# Shaping a nanobody against RstA

Our target is the DNA-binding transcriptional regulator RstA from Roseobacteraceae.

Target sequence, possibly a single domain: MLIVESDAALGRVWQRHLERHGIWVRLEHDQQGALDALGAMRCDLIILDIILTRSSAFAIADAAERRFPGVPILFVSKTSFFSDGSVFGLCANARAFVSADTPPDDLTAMVEHYARSG

Starting nanobody, numbered sequentially along the chain: QVQLQESGGGLVQAGGSLRLSCAASGSPISLYVVGWYRQAPGKQRELVAVITRRGAAAADSVKGRFTISRDNAKNTVYLQMDSLRPEDTAVYYCNARSSTRSNGNYWGQGTQVTVSS

In silico complex, binder last:
Amino acid sequence: MLIVESDAALGRVWQRHLERHGIWVRLEHDQQGALDALGAMRCDLIILDIILTRSSAFAIADAAERRFPGVPILFVSKTSFFSDGSVFGLCANARAFVSADTPPDDLTAMVEHYARSG
Amino acid sequence: QVQLQESGGGLVQAGGSLRLSCAASGSPISLYVVGWYRQAPGKQRELVAVITRRGAAAADSVKGRFTISRDNAKNTVYLQMDSLRPEDTAVYYCNARSSTRSNGNYWGQGTQVTVSS
Repeated sequence: MLIVESDAALGRVWQRHLERHGIWVRLEHDQQGALDALGAMRCDLIILDIILTRSSAFAIADAAERRFPGVPILFVSKTSFFSDGSVFGLCANARAFVSADTPPDDLTAMVEHYARSG
Repeated sequence: QVQLQESGGGLVQAGGSLRLSCAASGSPISLYVVGWYRQAPGKQRELVAVITRRGAAAADSVKGRFTISRDNAKNTVYLQMDSLRPEDTAVYYCNARSSTRSNGNYWGQGTQVTVSS
């Protein structure tokens, strides 16, 4: 699976927790890294921060859909930027919108659920 | 490459409406994820609306008042701003981001919107 998160410390917390559960994780911080990962590996689930430094989450989501049709995307945000669920209209592969404060155990359960379903 | 030119800003009374235009040249605007951003003096630039090939959305702060749309025949993206408030006063920027190129990030020069109370 792929994580795209500009906050390297937060991204590493998620990566380490998922890896403890036997999940192989690639962590990227910007659009260049995300596009390189999508070109170099098969991706079965993406965690994607809506707010990225100098990058567009929605451009990354569009690239992911083009490369891996149906790949589940879990959007993460520090704030209630699209609290009415409108993110699900921007990207066909959006499966969830979760707070960045979501406990890592809950995030892991969501990853296992959507990776199995997808 | 795409070049972006915003227009339609100006002075308006609270409760009024404006329509911003982001005219694109050099490439079809439909190839890009397009966002409207704003920056008030002393504040960071914030996303207010985004349009993708799948749909459009406005940020919670402007939901129900601002609508983003695209006219591919005119190669133009719009921001319709209704029920304007003094706190909407900012420079508004159009951004086009390629999903196929890592360095495909294009900004307009911005257009000033001033809402008087």

Every structure and outcome we discuss is a computed prediction, and none is a laboratory measurement.

## 1. V33L, V50K and S102G

Per the model, combining V33L, V50K and S102G probably impairs recognition of the target severely. In the starting binder, Val33 in CDR1 rests against target Phe58 and Ala59, Val50 in CDR2 against target Phe58 and Leu90, and Ser102 in CDR3 hydrogen-bonds to target Gln32. The candidate cannot be placed reliably, so we have no new contacts to read. A charged lysine among hydrophobic side chains is a plausible culprit, though we cannot separate it from its companions.

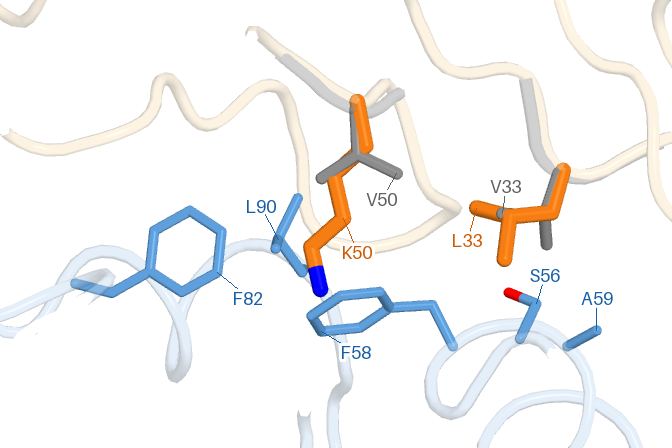
V33L and V50K, overlaid on the earlier pose near target Phe58, Ala59 and Leu90, with old side chains gray, new ones orange and target residues blue. Only one of the repeated predictions is pictured each time, with dashes for its possible hydrogen bonds; the discussion ignores those that don't recur across predictions.

## 2. R54K, R97Y and S98N

R54K, R97Y and S98N versus the current lead, still our starting design: weaker predicted binding. At binder position 54, lysine keeps the salt bridge to target Glu65 but gives up arginine's packing against Leu90 and Ala92. In CDR3, Tyr97 loses a hydrogen bond to the backbone of target Arg54, and Asn98 loses its position's backbone bond to target Gln31. Contacts thin out along two loops, which may explain the decline.

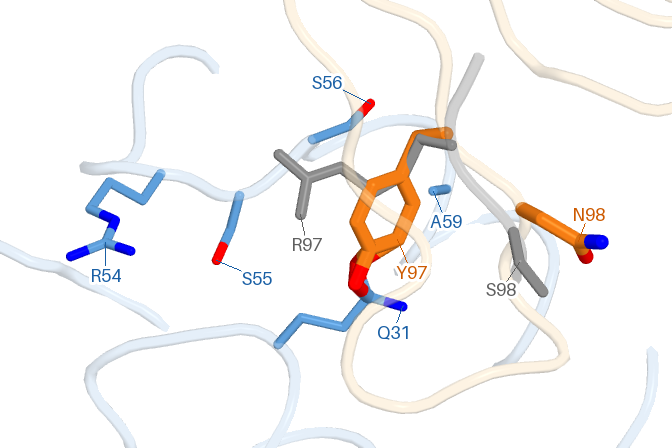
R97Y and S98N beside target Gln31, Arg54, Ser56 and Ala59.

## 3. A57S and S99R

A57S and S99R, applied to this nanobody, yield a far looser binder in the prediction. Binder Ala57 normally touches target Phe82 and Leu90, while binder Ser99 nestles against target Ala59, Asp62 and Ala63, hydrogen-bonding to the aspartate. No dependable arrangement emerges for the candidate. We can suspect that serine is too polar for the first site, or arginine too long for the second.

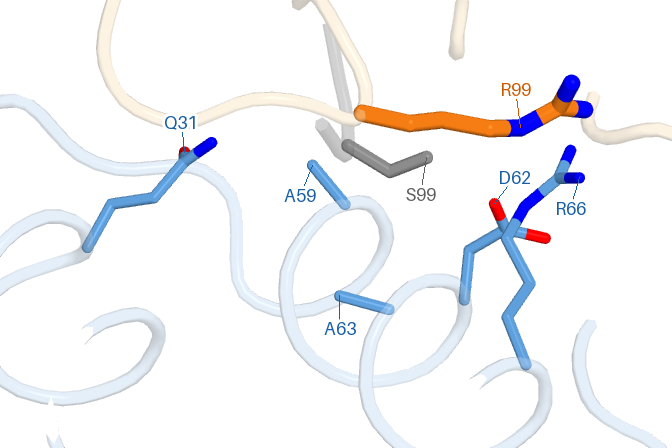
S99R, overlaid on the earlier pose near target Ala59, Asp62, Ala63 and Arg66.

## 4. V33Y, R97Y and S102D

Together, V33Y, R97Y and S102D make predicted binding weaker. Binder Tyr33 adds a hydrogen bond to target Asp62, and binder Tyr97 finds the backbone of target Ser55. But the binder's Asp102 makes no lasting contact, and its Val50 and Thr52 both let go of target Leu90. The new bonds apparently fail to repay those losses.

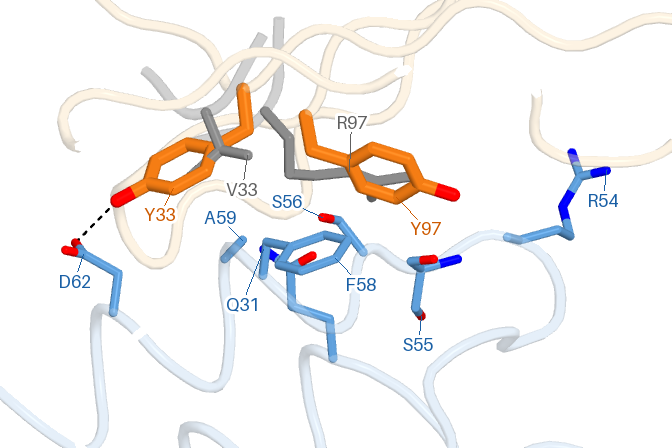
V33Y and R97Y with target Arg54, Ser55, Phe58 and Asp62.

## 5. A58W and S99I

The likely effect of A58W with S99I is that modelled binding gets much weaker. In the current lead, binder Ala58 only grazes target Phe82, whereas binder Ser99 bonds to target Asp62. Isoleucine has no hydroxyl to offer that aspartate, and both substitutions add bulk. Either could matter, but the candidate's placement is too uncertain to tell.

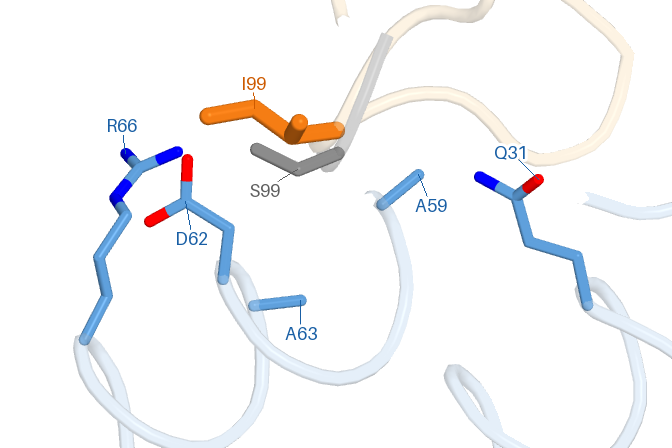
S99I with target Ala59, Asp62 and Ala63.

## 6. G55L and S102N

In terms of predicted binding, G55L and S102N make the nanobody far inferior to the current lead. Binder Gly55 sits at the edge of target Gly89 and Leu90, and binder Ser102 bonds to target Gln32. Again we get no trustworthy complex. Glycine permits backbone shapes that other residues resist, so replacing it may distort CDR2, though the CDR3 substitution could also contribute.

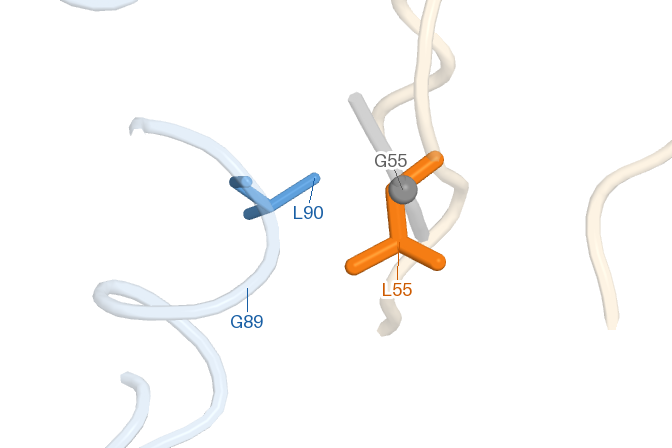
G55L next to target Gly89 and Leu90.

## 7. L31N and A59K

Per the model, L31N with A59K probably enhances recognition of the target. Binder position 31, in CDR1, has no persistent contact before or after, and binder Lys59 leans on target Phe81 just as alanine does. The contacts do not explain this gain. We carry both substitutions forward in the current lead.

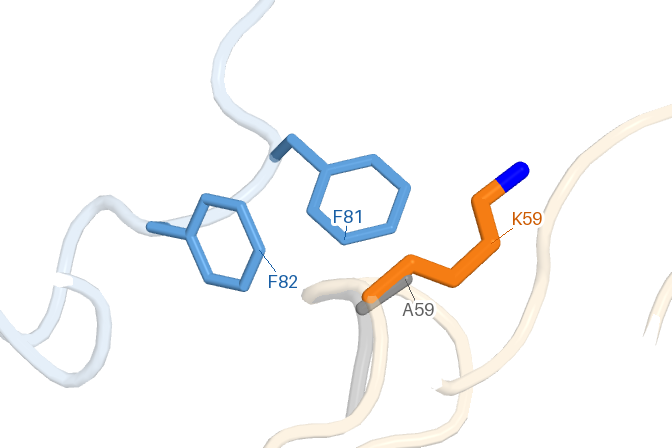
A59K beside target Phe81 and Phe82.

## 8. A58S, R97S and R101S

A58S, R97S and R101S versus the current lead: stronger predicted binding. Binder positions 58 and 101 remain marginal, and Ser97 actually surrenders arginine's contacts with target Arg54, Ser55 and Ser56. Look elsewhere, though: binder Asp60 gains a hydrogen bond to target Ser80, and binder Ser102 gains one to target Asp36. Perhaps shedding two long side chains lets CDR3 settle more comfortably. All three substitutions join the current lead.

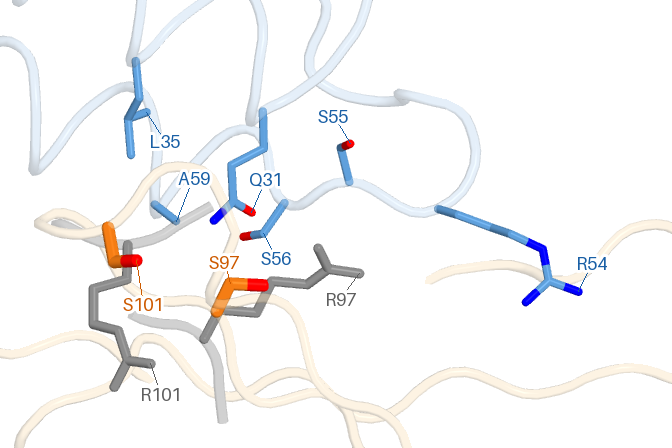
R97S and R101S with target Gln31, Leu35, Arg54 and Ser56.

## 9. R53G and G104F

Applied to this lead, R53G and G104F are expected to yield a far looser binder. Binder Arg53, in CDR2, forms salt bridges with both Asp62 and Glu65 on a target helix, and glycine erases them. In CDR3, Phe104 loses the backbone hydrogen bond that Gly104 makes to target Gln31. Abandoning the acidic pair looks costly, although both loops suffer here.

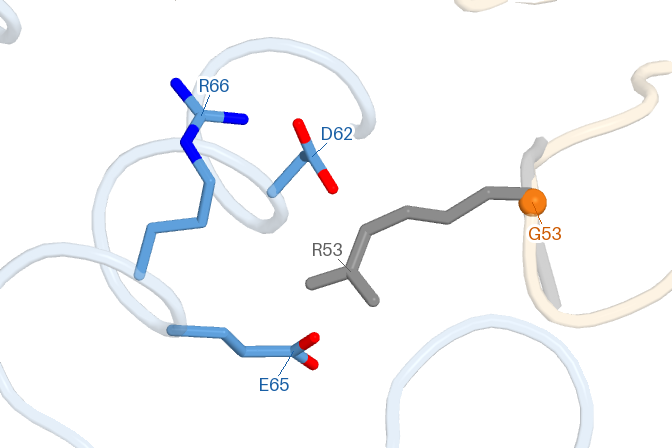
R53G facing target Asp62, Glu65 and Arg66.

## 10. S97Q and N103D

S97Q with N103D makes computed binding weaker. Binder Gln97 reaches further than serine, hydrogen-bonding to target Gln31 and the backbone of Ser56. Meanwhile, binder position 103 loses its faint touch on target Gln32, and the bond from binder Ser102 to target Asp36 disappears. A residue can gain contacts while the design declines, possibly because its size, or the new negative charge nearby, unsettles the loop.

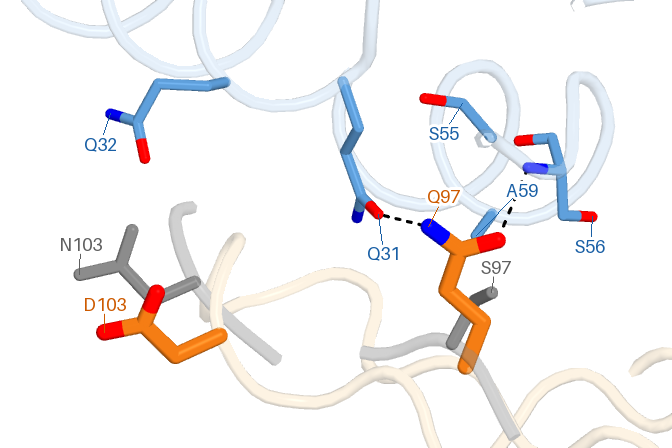
S97Q and N103D with target Gln31, Gln32 and Ser56.

## 11. S58L and S102D

The likely effect of S58L with S102D is a large drop in predicted binding. Binder Leu58 merely brushes target Phe82, so its extra hydrophobic surface buys little. Binder Asp102 loses serine's packing on target Gln32 and its hydrogen bond to target Asp36. Repulsion between the two aspartates is a reasonable inference, and CDR2 also sheds some packing around target Leu90.

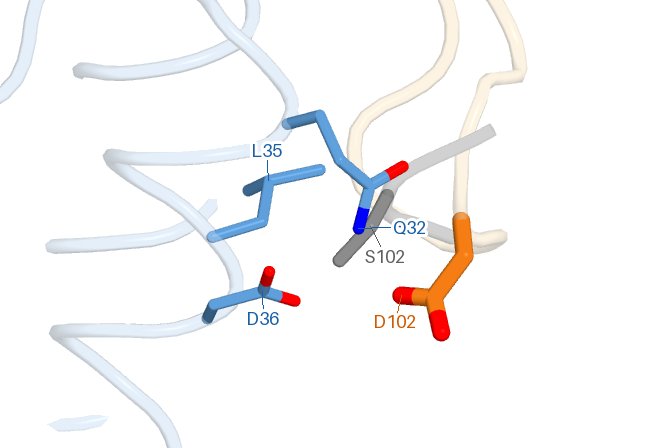
S102D near target Gln32, Leu35 and Asp36.

## 12. S99T and N105D

For binding the target, S99T and N105D are predicted to leave the candidate inferior to the current lead. Binder Thr99 retains the hydrogen bond to target Asp62, but loses serine's bond to Arg66 and its contact with Ala63. Binder Asp105 drops asparagine's bond to the backbone of target Arg54. Even these conservative substitutions seem to disturb CDR3's polar network.

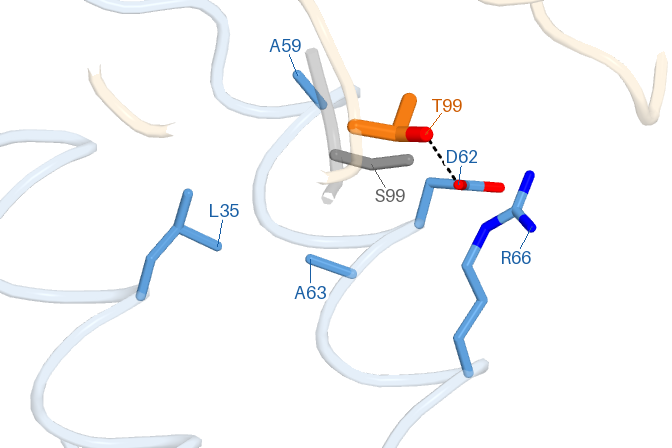
S99T against target Ala59, Asp62, Ala63 and Arg66.

## 13. A57W and S99N

Per the model, A57W with S99N probably does heavy damage to recognition. Both replace small binder residues lying close to the target: Ala57 on target Phe82 and Leu90, and Ser99 bonded to target Asp62 and Arg66. The candidate finds no convincing position. Crowding at either site is plausible, but we cannot see it directly.

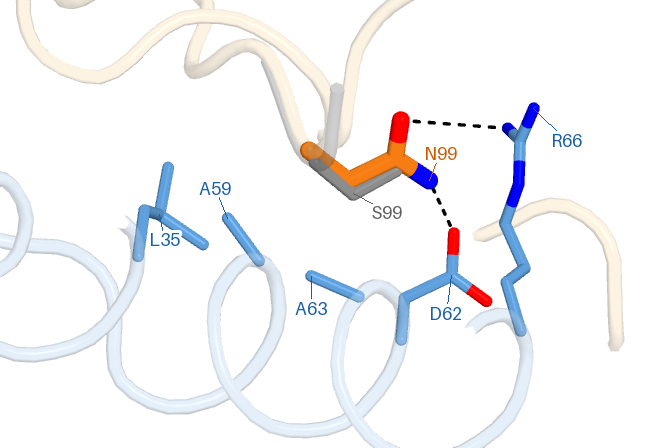
S99N with target Ala59, Asp62, Ala63 and Arg66.

## 14. S98G and S99R

S98G and S99R versus the current lead: much weaker modelled binding. Binder Gly98 preserves the backbone bond to target Gln31. Binder Arg99 gains a salt bridge to target Asp62, but leaves target Ala59 and Ala63 and brings positive charge near target Arg66, previously a hydrogen-bond partner. A small hydroxyl can serve both charged neighbours, which arginine apparently cannot. Glycine's flexibility may add to the cost.

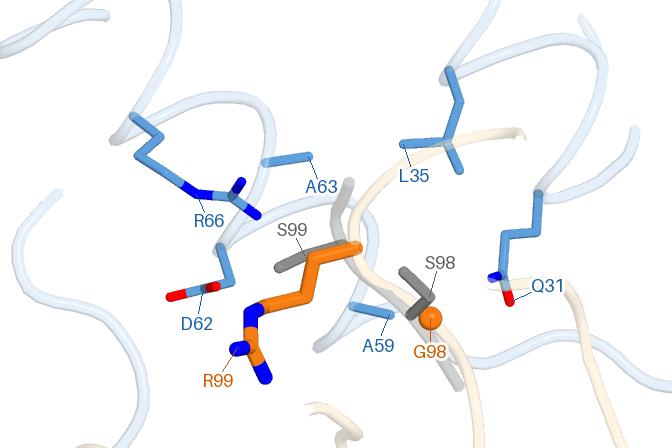
S98G and S99R with target Gln31, Asp62 and Arg66.

## 15. P28I and A57I

P28I and A57I, applied to this nanobody, yield what is predicted to be a tighter binder. Binder position 28 stays out of regular contact. Binder Ile57, however, keeps target Phe82 and Leu90 and adds Phe58, Ser86 and Val87, while framework Leu47 picks up both of those phenylalanines. Despite some lost packing from binder Val50 and Arg54, isoleucine seems to fill a hydrophobic hollow. We cannot exclude a contribution from P28I, and both go into the current lead.

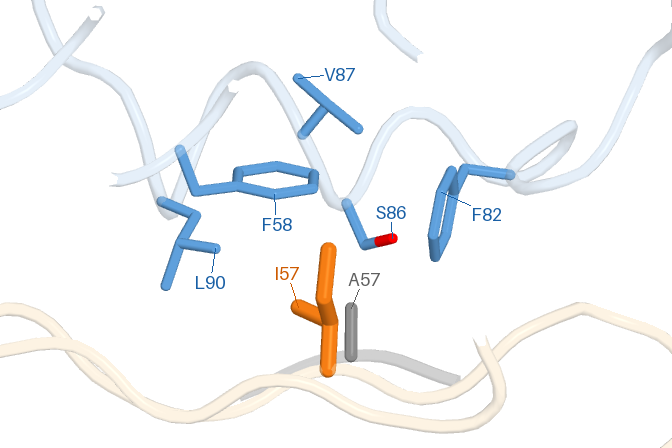
A57I among target Phe58, Phe82, Ser86, Val87 and Leu90.

## 16. V33I and S97N

V33I with S97N makes predicted binding much weaker. Locally, little looks amiss: binder Ile33 still touches target Phe58 and Ala59, and binder Asn97 keeps a hydrogen bond to target Gln31 while adding packing. Yet binder Leu47 loses target Phe58 and Phe82, and binder Arg53 no longer packs against target Asp62. Slightly larger side chains may be propping the surfaces apart.

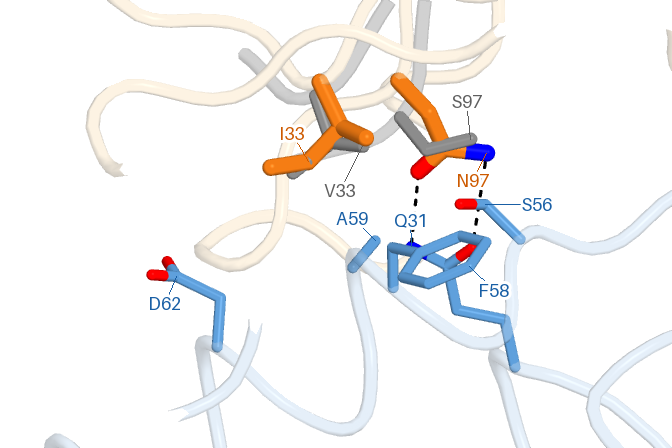
V33I and S97N with target Gln31, Ser56, Phe58 and Ala59.

## 17. S58W, S102H and N105Y

The expected effect of S58W, S102H and N105Y is that binding gets weaker. Binder Trp58 hardly engages the target. Binder His102 bonds to target Gln32 and Asp36, and binder Tyr105 trades a hydrogen bond for packing around target Gln31, Arg54 and Ser55. New framework contacts appear too, but binder Arg53 loses its packing on target Asp62 and its salt bridge to Glu65. That suggests a shift away from a valuable anchor.

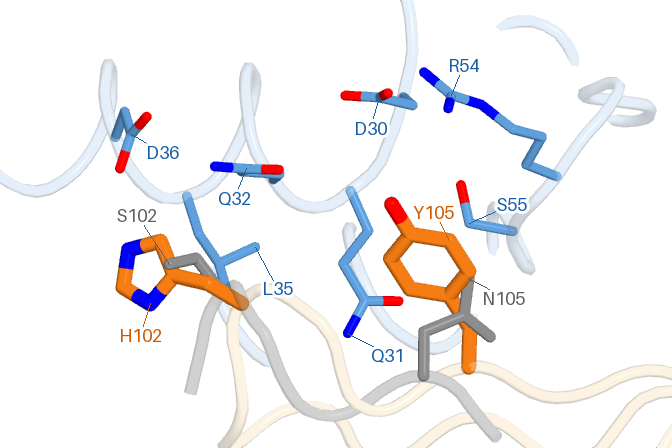
S102H and N105Y with target Gln31, Gln32, Asp36 and Arg54.

## 18. R53K and R54Q

In terms of computed binding, R53K and R54Q make the candidate inferior to the current lead. Binder Lys53 keeps the positive charge but holds neither target Asp62 nor Glu65. Binder Gln54, now neutral, gives up the other salt bridge to Glu65. Charge alone seems insufficient at position 53, where arginine's reach and broad hydrogen-bonding head may be what spans the two acids.

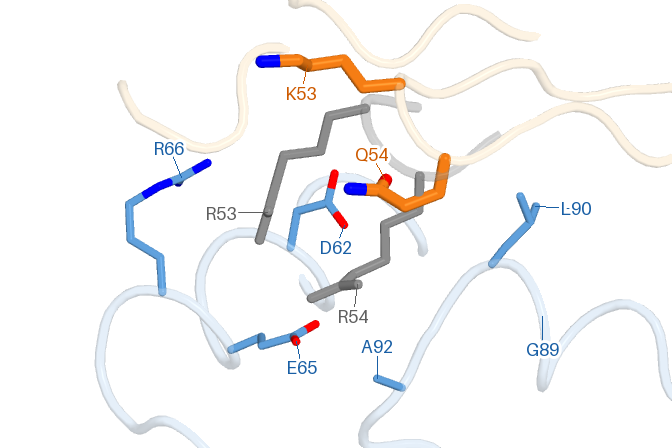
R53K and R54Q near target Asp62, Glu65 and Leu90.

## 19. G55N, K59Q and S98T

Per the model, G55N, K59Q and S98T probably impair recognition sharply. Binder Asn55 gains a bond to the backbone of target Gly89, binder Gln59 moves from target Phe81 to Ser80 and Phe82, and binder Thr98 keeps its backbone bond to target Gln31. As in candidate 17, the framework gains contacts while binder Arg53 loses packing on target Asp62 and its bridge to Glu65. A similar shift may be responsible, though we cannot assign it to one substitution.

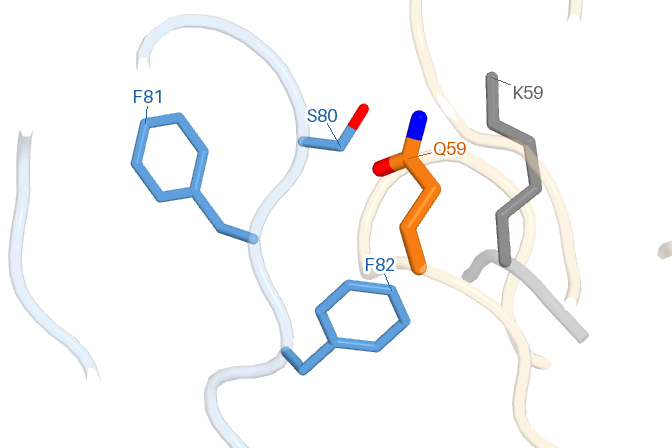
K59Q beside target Ser80, Phe81 and Phe82.

## What this target wants from a binder

The best design overall is candidate 15: QVQLQESGGGLVQAGGSLRLSCAASGSIISNYVVGWYRQAPGKQRELVAVITRRGAISKDSVKGRFTISRDNAKNTVYLQMDSLRPEDTAVYYCNASSSTSSNGNYWGQGTQVTVSS

It carries P28I, L31N, A57I, A58S, A59K, R97S and R101S. Its interface is confidently modelled, and it is predicted to bind far better than the start.

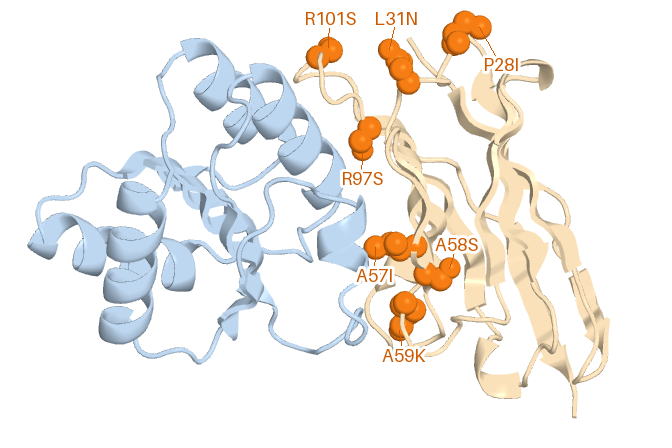
The whole final complex, with the target pale blue, the binder pale orange and side chains that differ from the start as orange spheres.

Because substitutions always arrive in groups here, preferences at single positions remain inferences. On the target's hydrophobic patch of Phe58, Phe82, Val87 and Leu90, the predictions favor medium-sized aliphatic side chains: binder Ile57, supported by Val33, Leu47 and Val50. Beside that patch, they favor binder Arg53 and Arg54 facing the acidic pair of target Asp62 and Glu65. Binder Lys59, Asp60 and Lys63 hold the target loop from Phe81 to Asp84, although the latter two binder positions are never varied.

In CDR3, the predictions favor small, neutral residues that make hydrogen bonds. Binder Ser97, Ser98 and Gly104 meet target Gln31, binder Ser99 links target Asp62 and Arg66, binder Ser102 reaches target Asp36, and binder Asn105 holds the backbone of target Arg54.

They argue against extra bulk at binder positions 33, 55, 58, 97 and 99, a charge at 50 or an acid at 102. They also warn against trading Arg53's hold for new contacts elsewhere. What they favor overall is a close fit, with the hydrophobic hollow filled, the acids paired with arginines and CDR3's side chains kept small.